# Tuning a minibinder against an IS630 family transposase

The target was a bacterial IS630 family transposase.

Target sequence: MLVLFQDEARFGRMSDPARCWVPYPVRPVVELALVREFRYFYAAIGPQEGTLDWMVFDSMKTEEMSRFLIQVSKAHPDNHVVMILDGASSHRALALHVPENVSLLRLPPYSPELNPVEILWHELREKHCSNRVFETLAAVQAEVEVGMRAMARNSNAVARLSAWDWILYGIVMNAT

Starting binder: MSRRGRGETRKQRRRRLRFIRGLKILIPEVQKILAALAAAGDDIAEYNLQAEVLQIFKSWYEEATQ

Predicted starting complex, target first:
Amino acid sequence: MLVLFQDEARFGRMSDPARCWVPYPVRPVVELALVREFRYFYAAIGPQEGTLDWMVFDSMKTEEMSRFLIQVSKAHPDNHVVMILDGASSHRALALHVPENVSLLRLPPYSPELNPVEILWHELREKHCSNRVFETLAAVQAEVEVGMRAMARNSNAVARLSAWDWILYGIVMNAT
Amino acid sequence: MSRRGRGETRKQRRRRLRFIRGLKILIPEVQKILAALAAAGDDIAEYNLQAEVLQIFKSWYEEATQ
């Protein structure tokens, strides 16, 4: 059995649109359009193995979630995958395709605090997006993909997001 | 005193405590799901799946609190 935490995040051309500084009488219609355009990253993290599965899409609909679940299923053919979802997740549609080796565990709306994917989003935004305005959505996607590829190639870094490699493999010494 | 200490940084301690706090919430929620499945008695496969998830979460909790 493989336990994965799942989440989605959107990335726009502007990292902090609420803090856009423009001359007062000018309404930045272009800036408003920039805020409304996004790329949607899907990720699933297995803390124990340091697994990171990810995809990027132009939208966040049931079809995109089904495509993501299929990719995760194919990446782990010898495991039954339990995907942990926040109960606030929109993945309840009847059209959702769930592969035979995947089960969804939908918990009550709770806590980004355990979810290593939330920590991943925070670190990606800080390292790759902070205080930047990108010329295109393709530039945003390319920058975030650099971070995602680097993380996915390093299972210890992935496990470290939940302190898994540090806590569970005995990096921490006895407390007494 | 040959016993292992944690020897952890402030950042490592914060992540460990966050992980423990999350498990303190997840474990009771899975236990509620198991109780409901046991009361219904009609989905043994789902019960066994949730029981295995509970054991994984309990194992993680024990490691994180050592």

Nothing was measured in a lab: every structure and every effect described here is a computer prediction.

## The binder's N-terminal loop and helix 1

The first variant combined Arg6Val with Ile25Ser and was predicted to destabilize the complex. Arg6, in the loop, had no stable target contact, while Ile25 on helix 1 grazed the target's Tyr110. The variant could not be placed reliably, so the responsible mutation remained unclear.

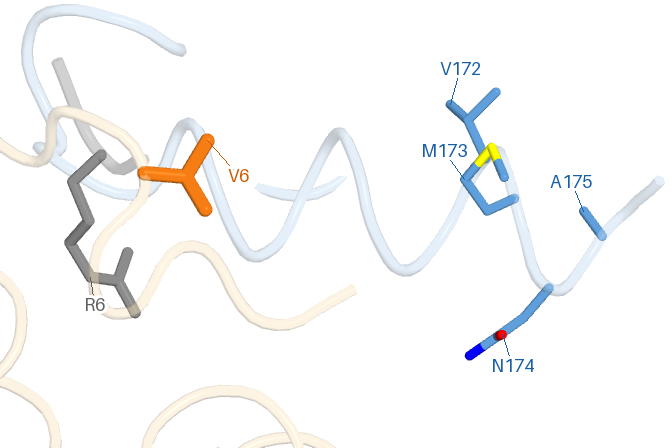
Arg6Val near target residues Val172 to Ala175, with the old side chain gray, the new one orange and the target's residues blue. Here and below, any dashes link polar atoms that lie close in one sampled model; the description keeps to bonds found in a majority of the models.

For Arg6Trp with Arg16Phe, the predicted effect was strongly negative. Arg16 on helix 1 had rested against the target's Trp166 and Ile167. Its flexible chain may have fitted there better than a rigid ring, but with two mutations and no dependable binding geometry, that was only a guess.

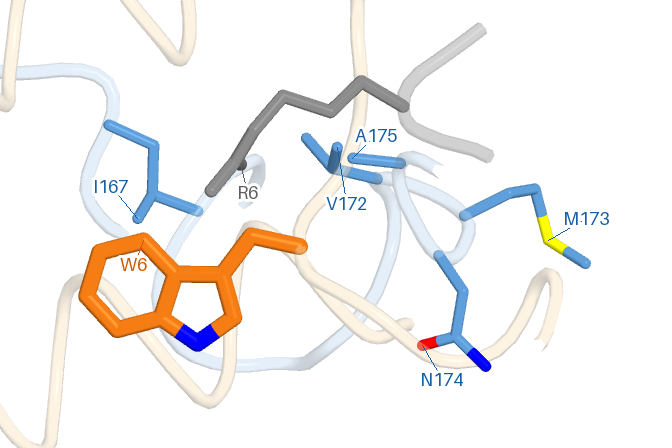
Arg6Trp, laid onto the earlier design's pose, near the target's Ile167 and Val172 to Ala175.

## The end of helix 2 and the face of helix 1

Glu63Ile was predicted to stabilize the complex and became the baseline. Near the end of helix 2, the glutamate had only brushed the target's Ile167 and Leu168. Isoleucine packed against Ile167, and the binder's Phe57 gained contact with the target's Val3. An oily side chain probably suited this hydrophobic patch better than a carboxylate, which is costly to shield from water.

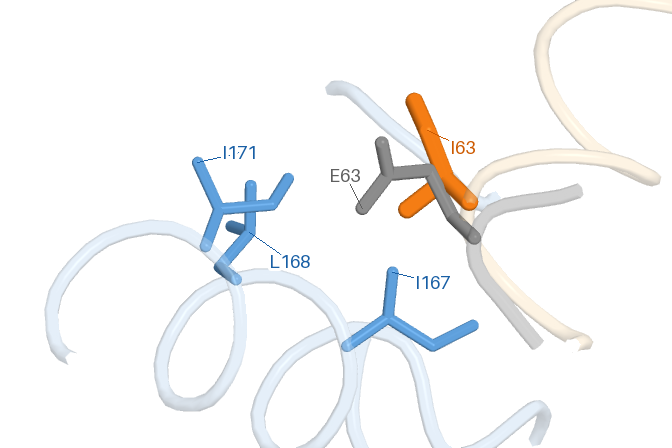
Glu63Ile beside the target's Ile167, Leu168 and Ile171.

Arg4Val plus Ile25Asp had a negative predicted effect. Loop position 4 made no lasting contact either way. Ile25, however, had been lying against the target's Pro108 and Leu114, and aspartate kept neither contact. The binder's Phe19 also lost the target's Phe5, although other contacts formed near the start of helix 1. Both polar replacements at 25 thus appeared in poorer variants, suggesting a need for a hydrophobic residue.

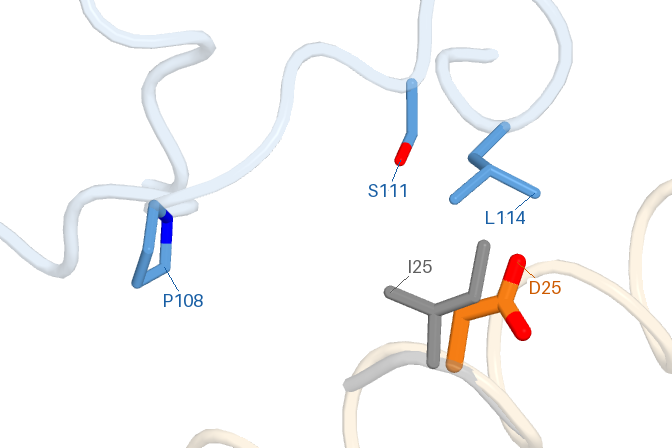
Ile25Asp beside the target's Pro108, Ser111 and Leu114.

Glu8Leu and Arg18Trp together were predicted to destabilize the complex severely. Glu8 in the loop had only skimmed the target's Trp166. Arg18 on helix 1 had done more, hydrogen bonding to the backbone of the target's Glu113 and packing against Glu113, Leu114 and Ile119. Tryptophan may have been too bulky here, but the model gave no trustworthy arrangement to inspect.

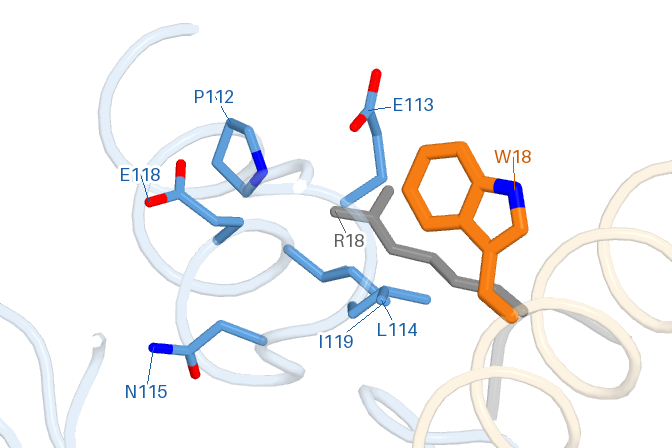
Arg18Trp near the target's Glu113, Leu114, Glu118 and Ile119.

The predicted effect of Ile63Phe was negative. The ring met the target's Gly170 in place of Ile167, and the binder's Phe19 lost contact with the target's Phe5. Hydrophobicity alone was evidently not enough, and the site seemed to prefer a compact aliphatic side chain.

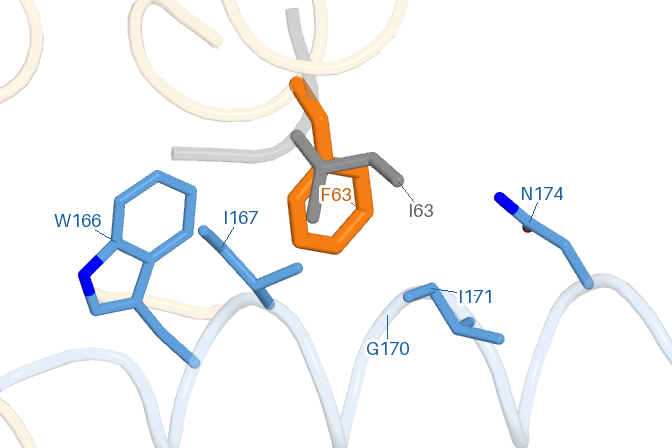
Ile63Phe near the target's Ile167, Gly170 and Ile171.

Combining Arg21Gln, Gly22Ser and Ala64Gln gave a large negative predicted effect. On helix 1, Arg21 had leaned on the target's Leu114 and Gly22 had just reached it. On helix 2, Ala64 had sat against the target's Ile167. All three replacements put neutral polar groups beside oily surfaces, a plausible cost, though the variant's placement was too uncertain to confirm it.

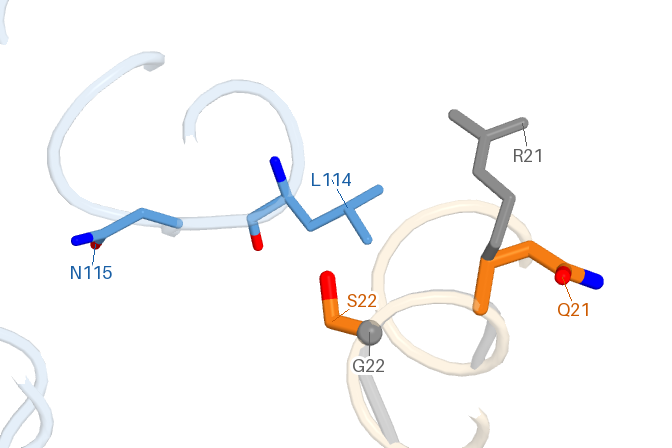
Gly22Ser and Arg21Gln, laid onto the earlier design's pose, near the target's Leu114 and Asn115.

## Around the target's strands

Ile33Lys, Gln50Trp and Ser59Thr were jointly predicted to stabilize the complex, and all three entered the baseline. Gln50 on helix 2 had hardly reached the target's Leu105, whereas tryptophan spread across Val82, Ser103, Leu104 and Leu105. Lys33 on helix 1 gave up isoleucine's faint contact with Leu105, position 59 stayed off the target, and the binder's Phe57 lost the target's Ile84. A broad ring covering the strands was the likeliest source of the gain, although it was not tested alone.

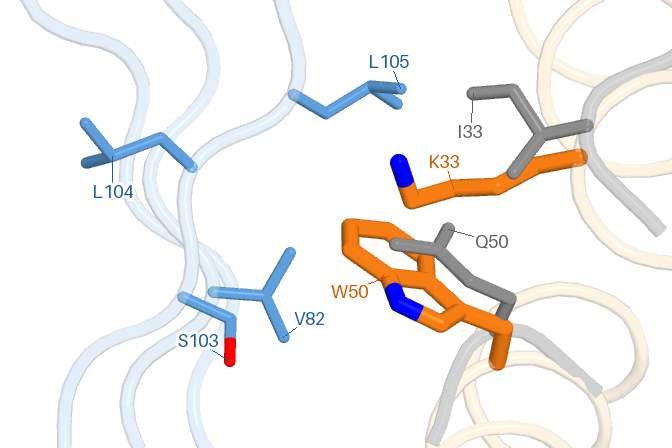
Gln50Trp and Ile33Lys beside the target's Val82, Ser103, Leu104 and Leu105.

Glu29Phe with Leu49Tyr was predicted to destabilize the complex greatly. On helix 1, position 29 kept the target's Pro108 and added Leu105 and Leu107. On helix 2, position 49 kept the target's His80 and added Met1. These contacts did not explain the result: touching more of the target did not guarantee a better design.

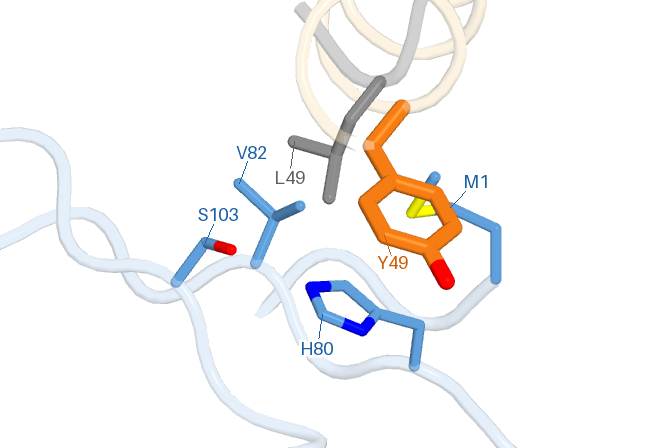
Leu49Tyr near the target's Met1, His80, Val82 and Ser103.

Glu46Ala left the predicted stability essentially unchanged and was not kept. Neither side chain at this helix 2 position engaged the target, so there was probably little to gain or lose, even though the binder's Lys33 settled against the target's Leu105.

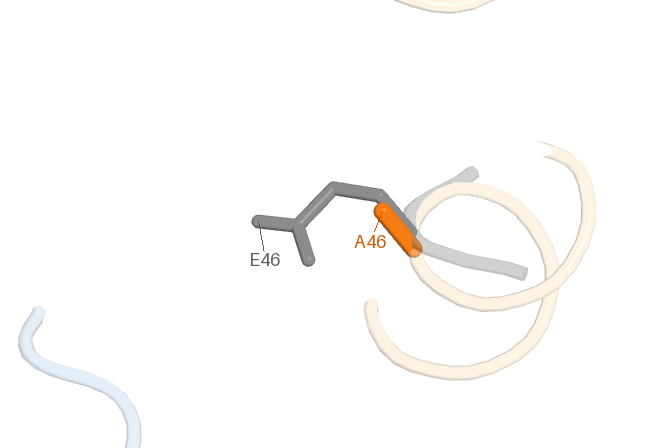
Glu46Ala, with no target residue close enough to be drawn.

## Helix 1 and its partners on helix 2

With Arg16Met and Arg21Phe, the predicted effect was negative. Met16 retained the target's Trp166 and added Ile167, while Phe21 packed against the target's Leu114, which arginine had only grazed in this baseline. Elsewhere, the binder's Phe19 and Phe57 gained contacts, but its Arg18 lost the target's Ile119 and its Trp60 lost Gln48. This mixed picture offered no clear cause, though removing two positive charges may have mattered.

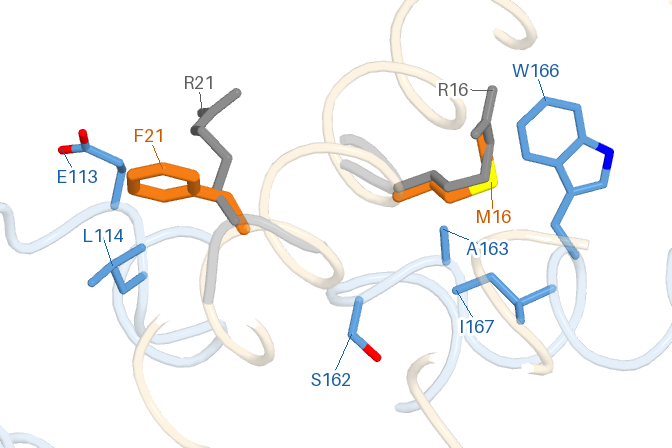
Arg16Met and Arg21Phe near the target's Glu113, Leu114, Trp166 and Ile167.

Gly22Leu and Leu49Lys had a positive predicted effect, and both were carried forward. Glycine had scarcely met the target's Leu114, but leucine nestled among Phe5, Leu107, Leu114 and Pro116. Lys49 lay against the target's His80, as leucine had, and the binder's Arg15 lost its packing on the target's Leu161. Filling a hydrophobic hollow with a good helix former was the most plausible benefit, consistent with the poor showing of the Ser22 variant. The two mutations were not separated, however.

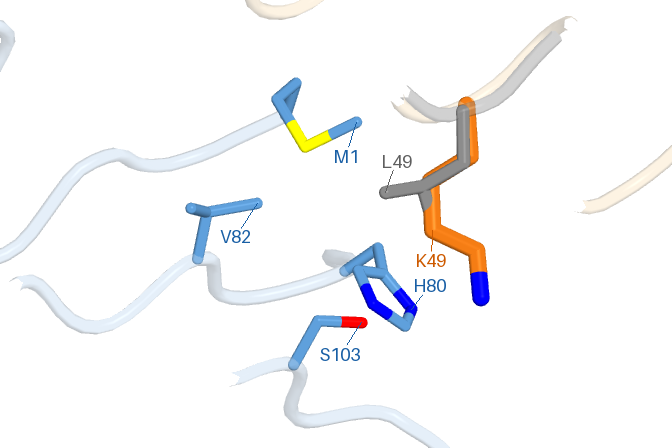
Leu49Lys near the target's Met1, His80, Val82 and Ser103.

The triple mutation Arg15Glu, Arg18Asn and Ile56Tyr was predicted to destabilize the complex. Arg15 on helix 1 had formed a salt bridge with the target's Glu123 and a hydrogen bond to the backbone of Arg160. Glutamate lost both, while still packing against Ile119 and Ala163. Positions 18 and 56 kept the target's Leu114 and Met1, respectively, but the binder's Trp60 lost the target's Phe5. Reversing the charge near an acidic partner was the leading suspect.

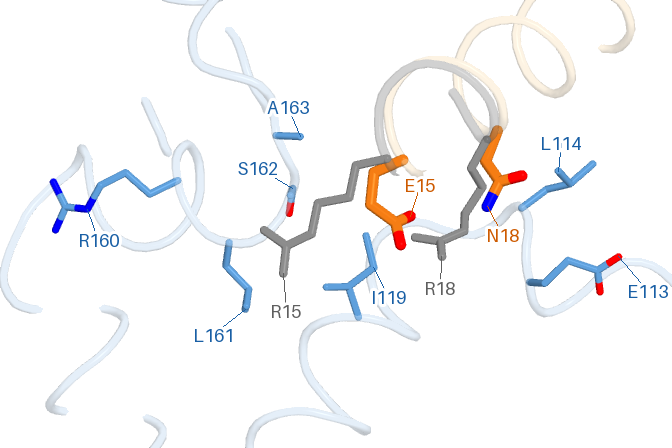
Arg15Glu and Arg18Asn near the target's Glu113, Leu114, Ile119, Arg160 and Ala163.

Arg18Tyr plus Ile63Val was predicted to stabilize the complex, making this variant the baseline. Tyr18 covered the target's Glu113 as well as Leu114, the only residue arginine had still been packing against. Val63 traded the target's Ile167 for Leu168 and Ile171, and the binder's Lys49 reached the target's Met1. Either mutation could have helped. Valine fitted the apparent preference for compact side chains at 63, and tyrosine may have offered a flat surface without tryptophan's bulk.

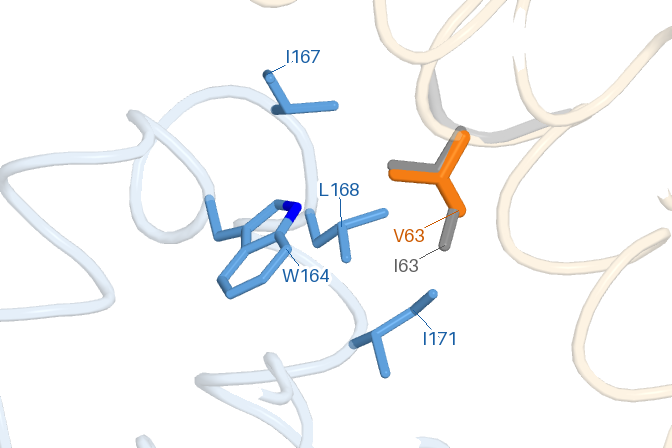
Ile63Val beside the target's Trp164, Ile167, Leu168 and Ile171.

## The tryptophans and the edges of the interface

Trp60Ile alone had a strongly negative predicted effect. This helix 2 tryptophan had spanned the target's Val3, Phe5, Pro47, Gln48 and Leu168, and without it the binder could not be positioned with confidence. Isoleucine was presumably too small to bridge those separate stretches of the target chain.

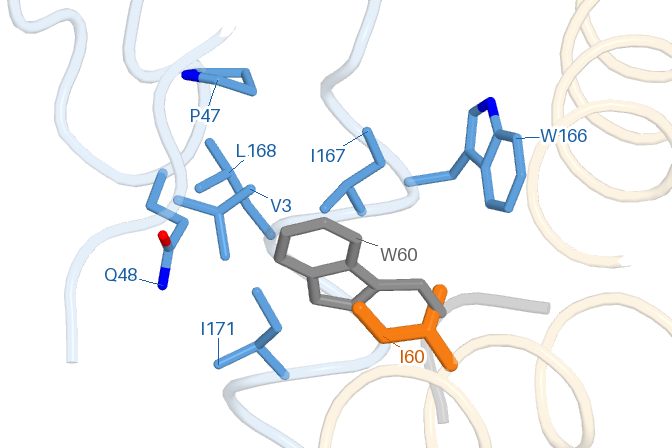
Trp60Ile near the target's Val3, Pro47, Gln48 and Leu168.

Arg15Tyr paired with Trp50Ile was predicted to destabilize the complex. Tyr15 still packed around the target's Ile119 and Ser162 but lacked arginine's hydrogen bond to the backbone of Leu161. Ile50 held only the target's Leu105, giving up Val82 and Ser103, and several other contacts shifted. Both the lost bond and the reduced strand coverage could have contributed.

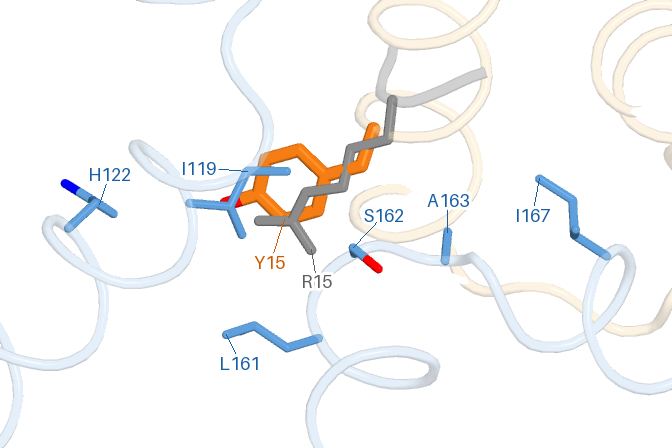
Arg15Tyr near the target's Ile119, His122, Leu161, Ser162 and Ala163.

Arg4Met was predicted to be roughly neutral and was not adopted. Arginine's glancing contact with the target's Trp166 disappeared, while the binder's neighboring Arg3 moved against that ring. This tolerance hinted that Ile25Asp had been the costlier half of the earlier pairing with Arg4Val.

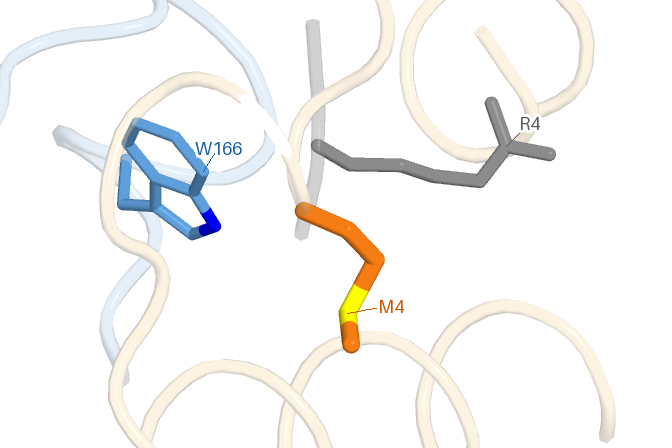
Arg4Met near the target's Trp166.

Val30Pro with Glu52Lys produced no appreciable predicted change, so the baseline stood. Position 30 on helix 1 remained in marginal contact with the target's Leu105, and the binder's Glu29 shifted from the target's Pro108 to Leu105. Proline often disturbs helices, but no net cost showed here. Position 52 on helix 2 packed against the target's Met1 with either charge, perhaps through the carbon portion of its side chain.

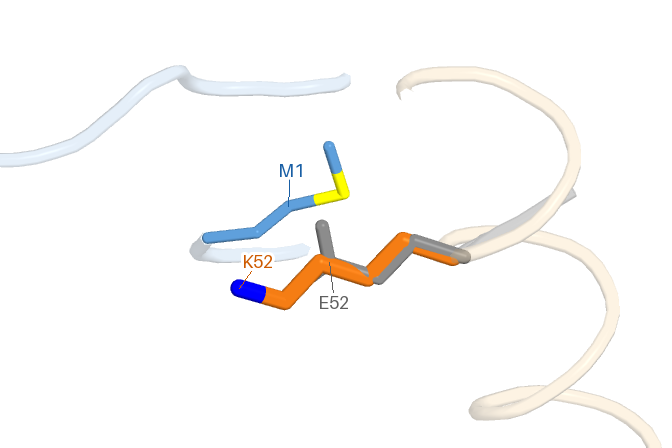
Glu52Lys beside the target's Met1.

## What this target wants from a binder

The best design was the baseline reached with Arg18Tyr and Ile63Val. Relative to the start, it carried Arg18Tyr, Gly22Leu, Ile33Lys, Leu49Lys, Gln50Trp, Ser59Thr and Glu63Val. It was predicted to form a far more stable complex, with a confidently modelled interface.

Final binder: MSRRGRGETRKQRRRRLYFIRLLKILIPEVQKKLAALAAAGDDIAEYNKWAEVLQIFKTWYEVATQ

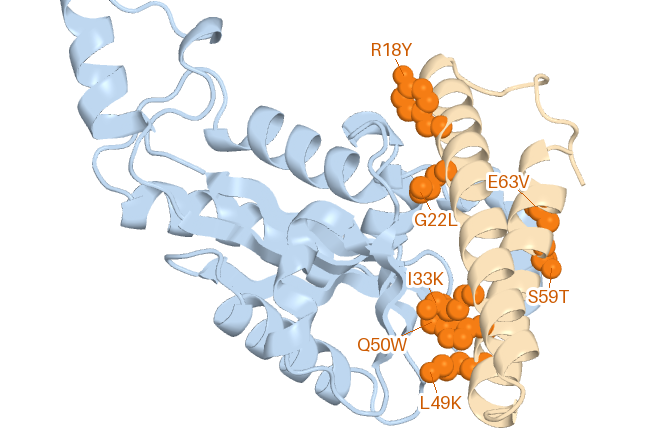
The whole final complex, with the target pale blue, the binder pale orange and the side chains that differ from the start as orange spheres.

The predictions favored a hydrophobic core in which the binder's Phe19, Leu22, Leu26 and Trp60 converged on the target's Phe5. Single mutations gave the clearest guidance: a large aromatic at binder position 60, and a compact aliphatic at 63, facing the target's Ile167, Leu168 and Ile171.

With less certainty, since these mutations came in groups, the predictions favored leucine at binder position 22, a hydrophobic residue at 25, tryptophan at 50 across the target's strands, and tyrosine at 18 over the target's Glu113 and Leu114. Arginine seemed worth keeping at 15 for its hydrogen bond to the target's backbone. Binder positions 4, 46 and 52 looked tolerant.

The predictions argued against shrinking the binder's Trp60 or placing phenylalanine at 63. More tentatively, they disfavored polar residues at 22 and 25, an acidic residue at 15, and aromatic rings added at 16, 21, 29 or 49, even where those rings made extra contacts.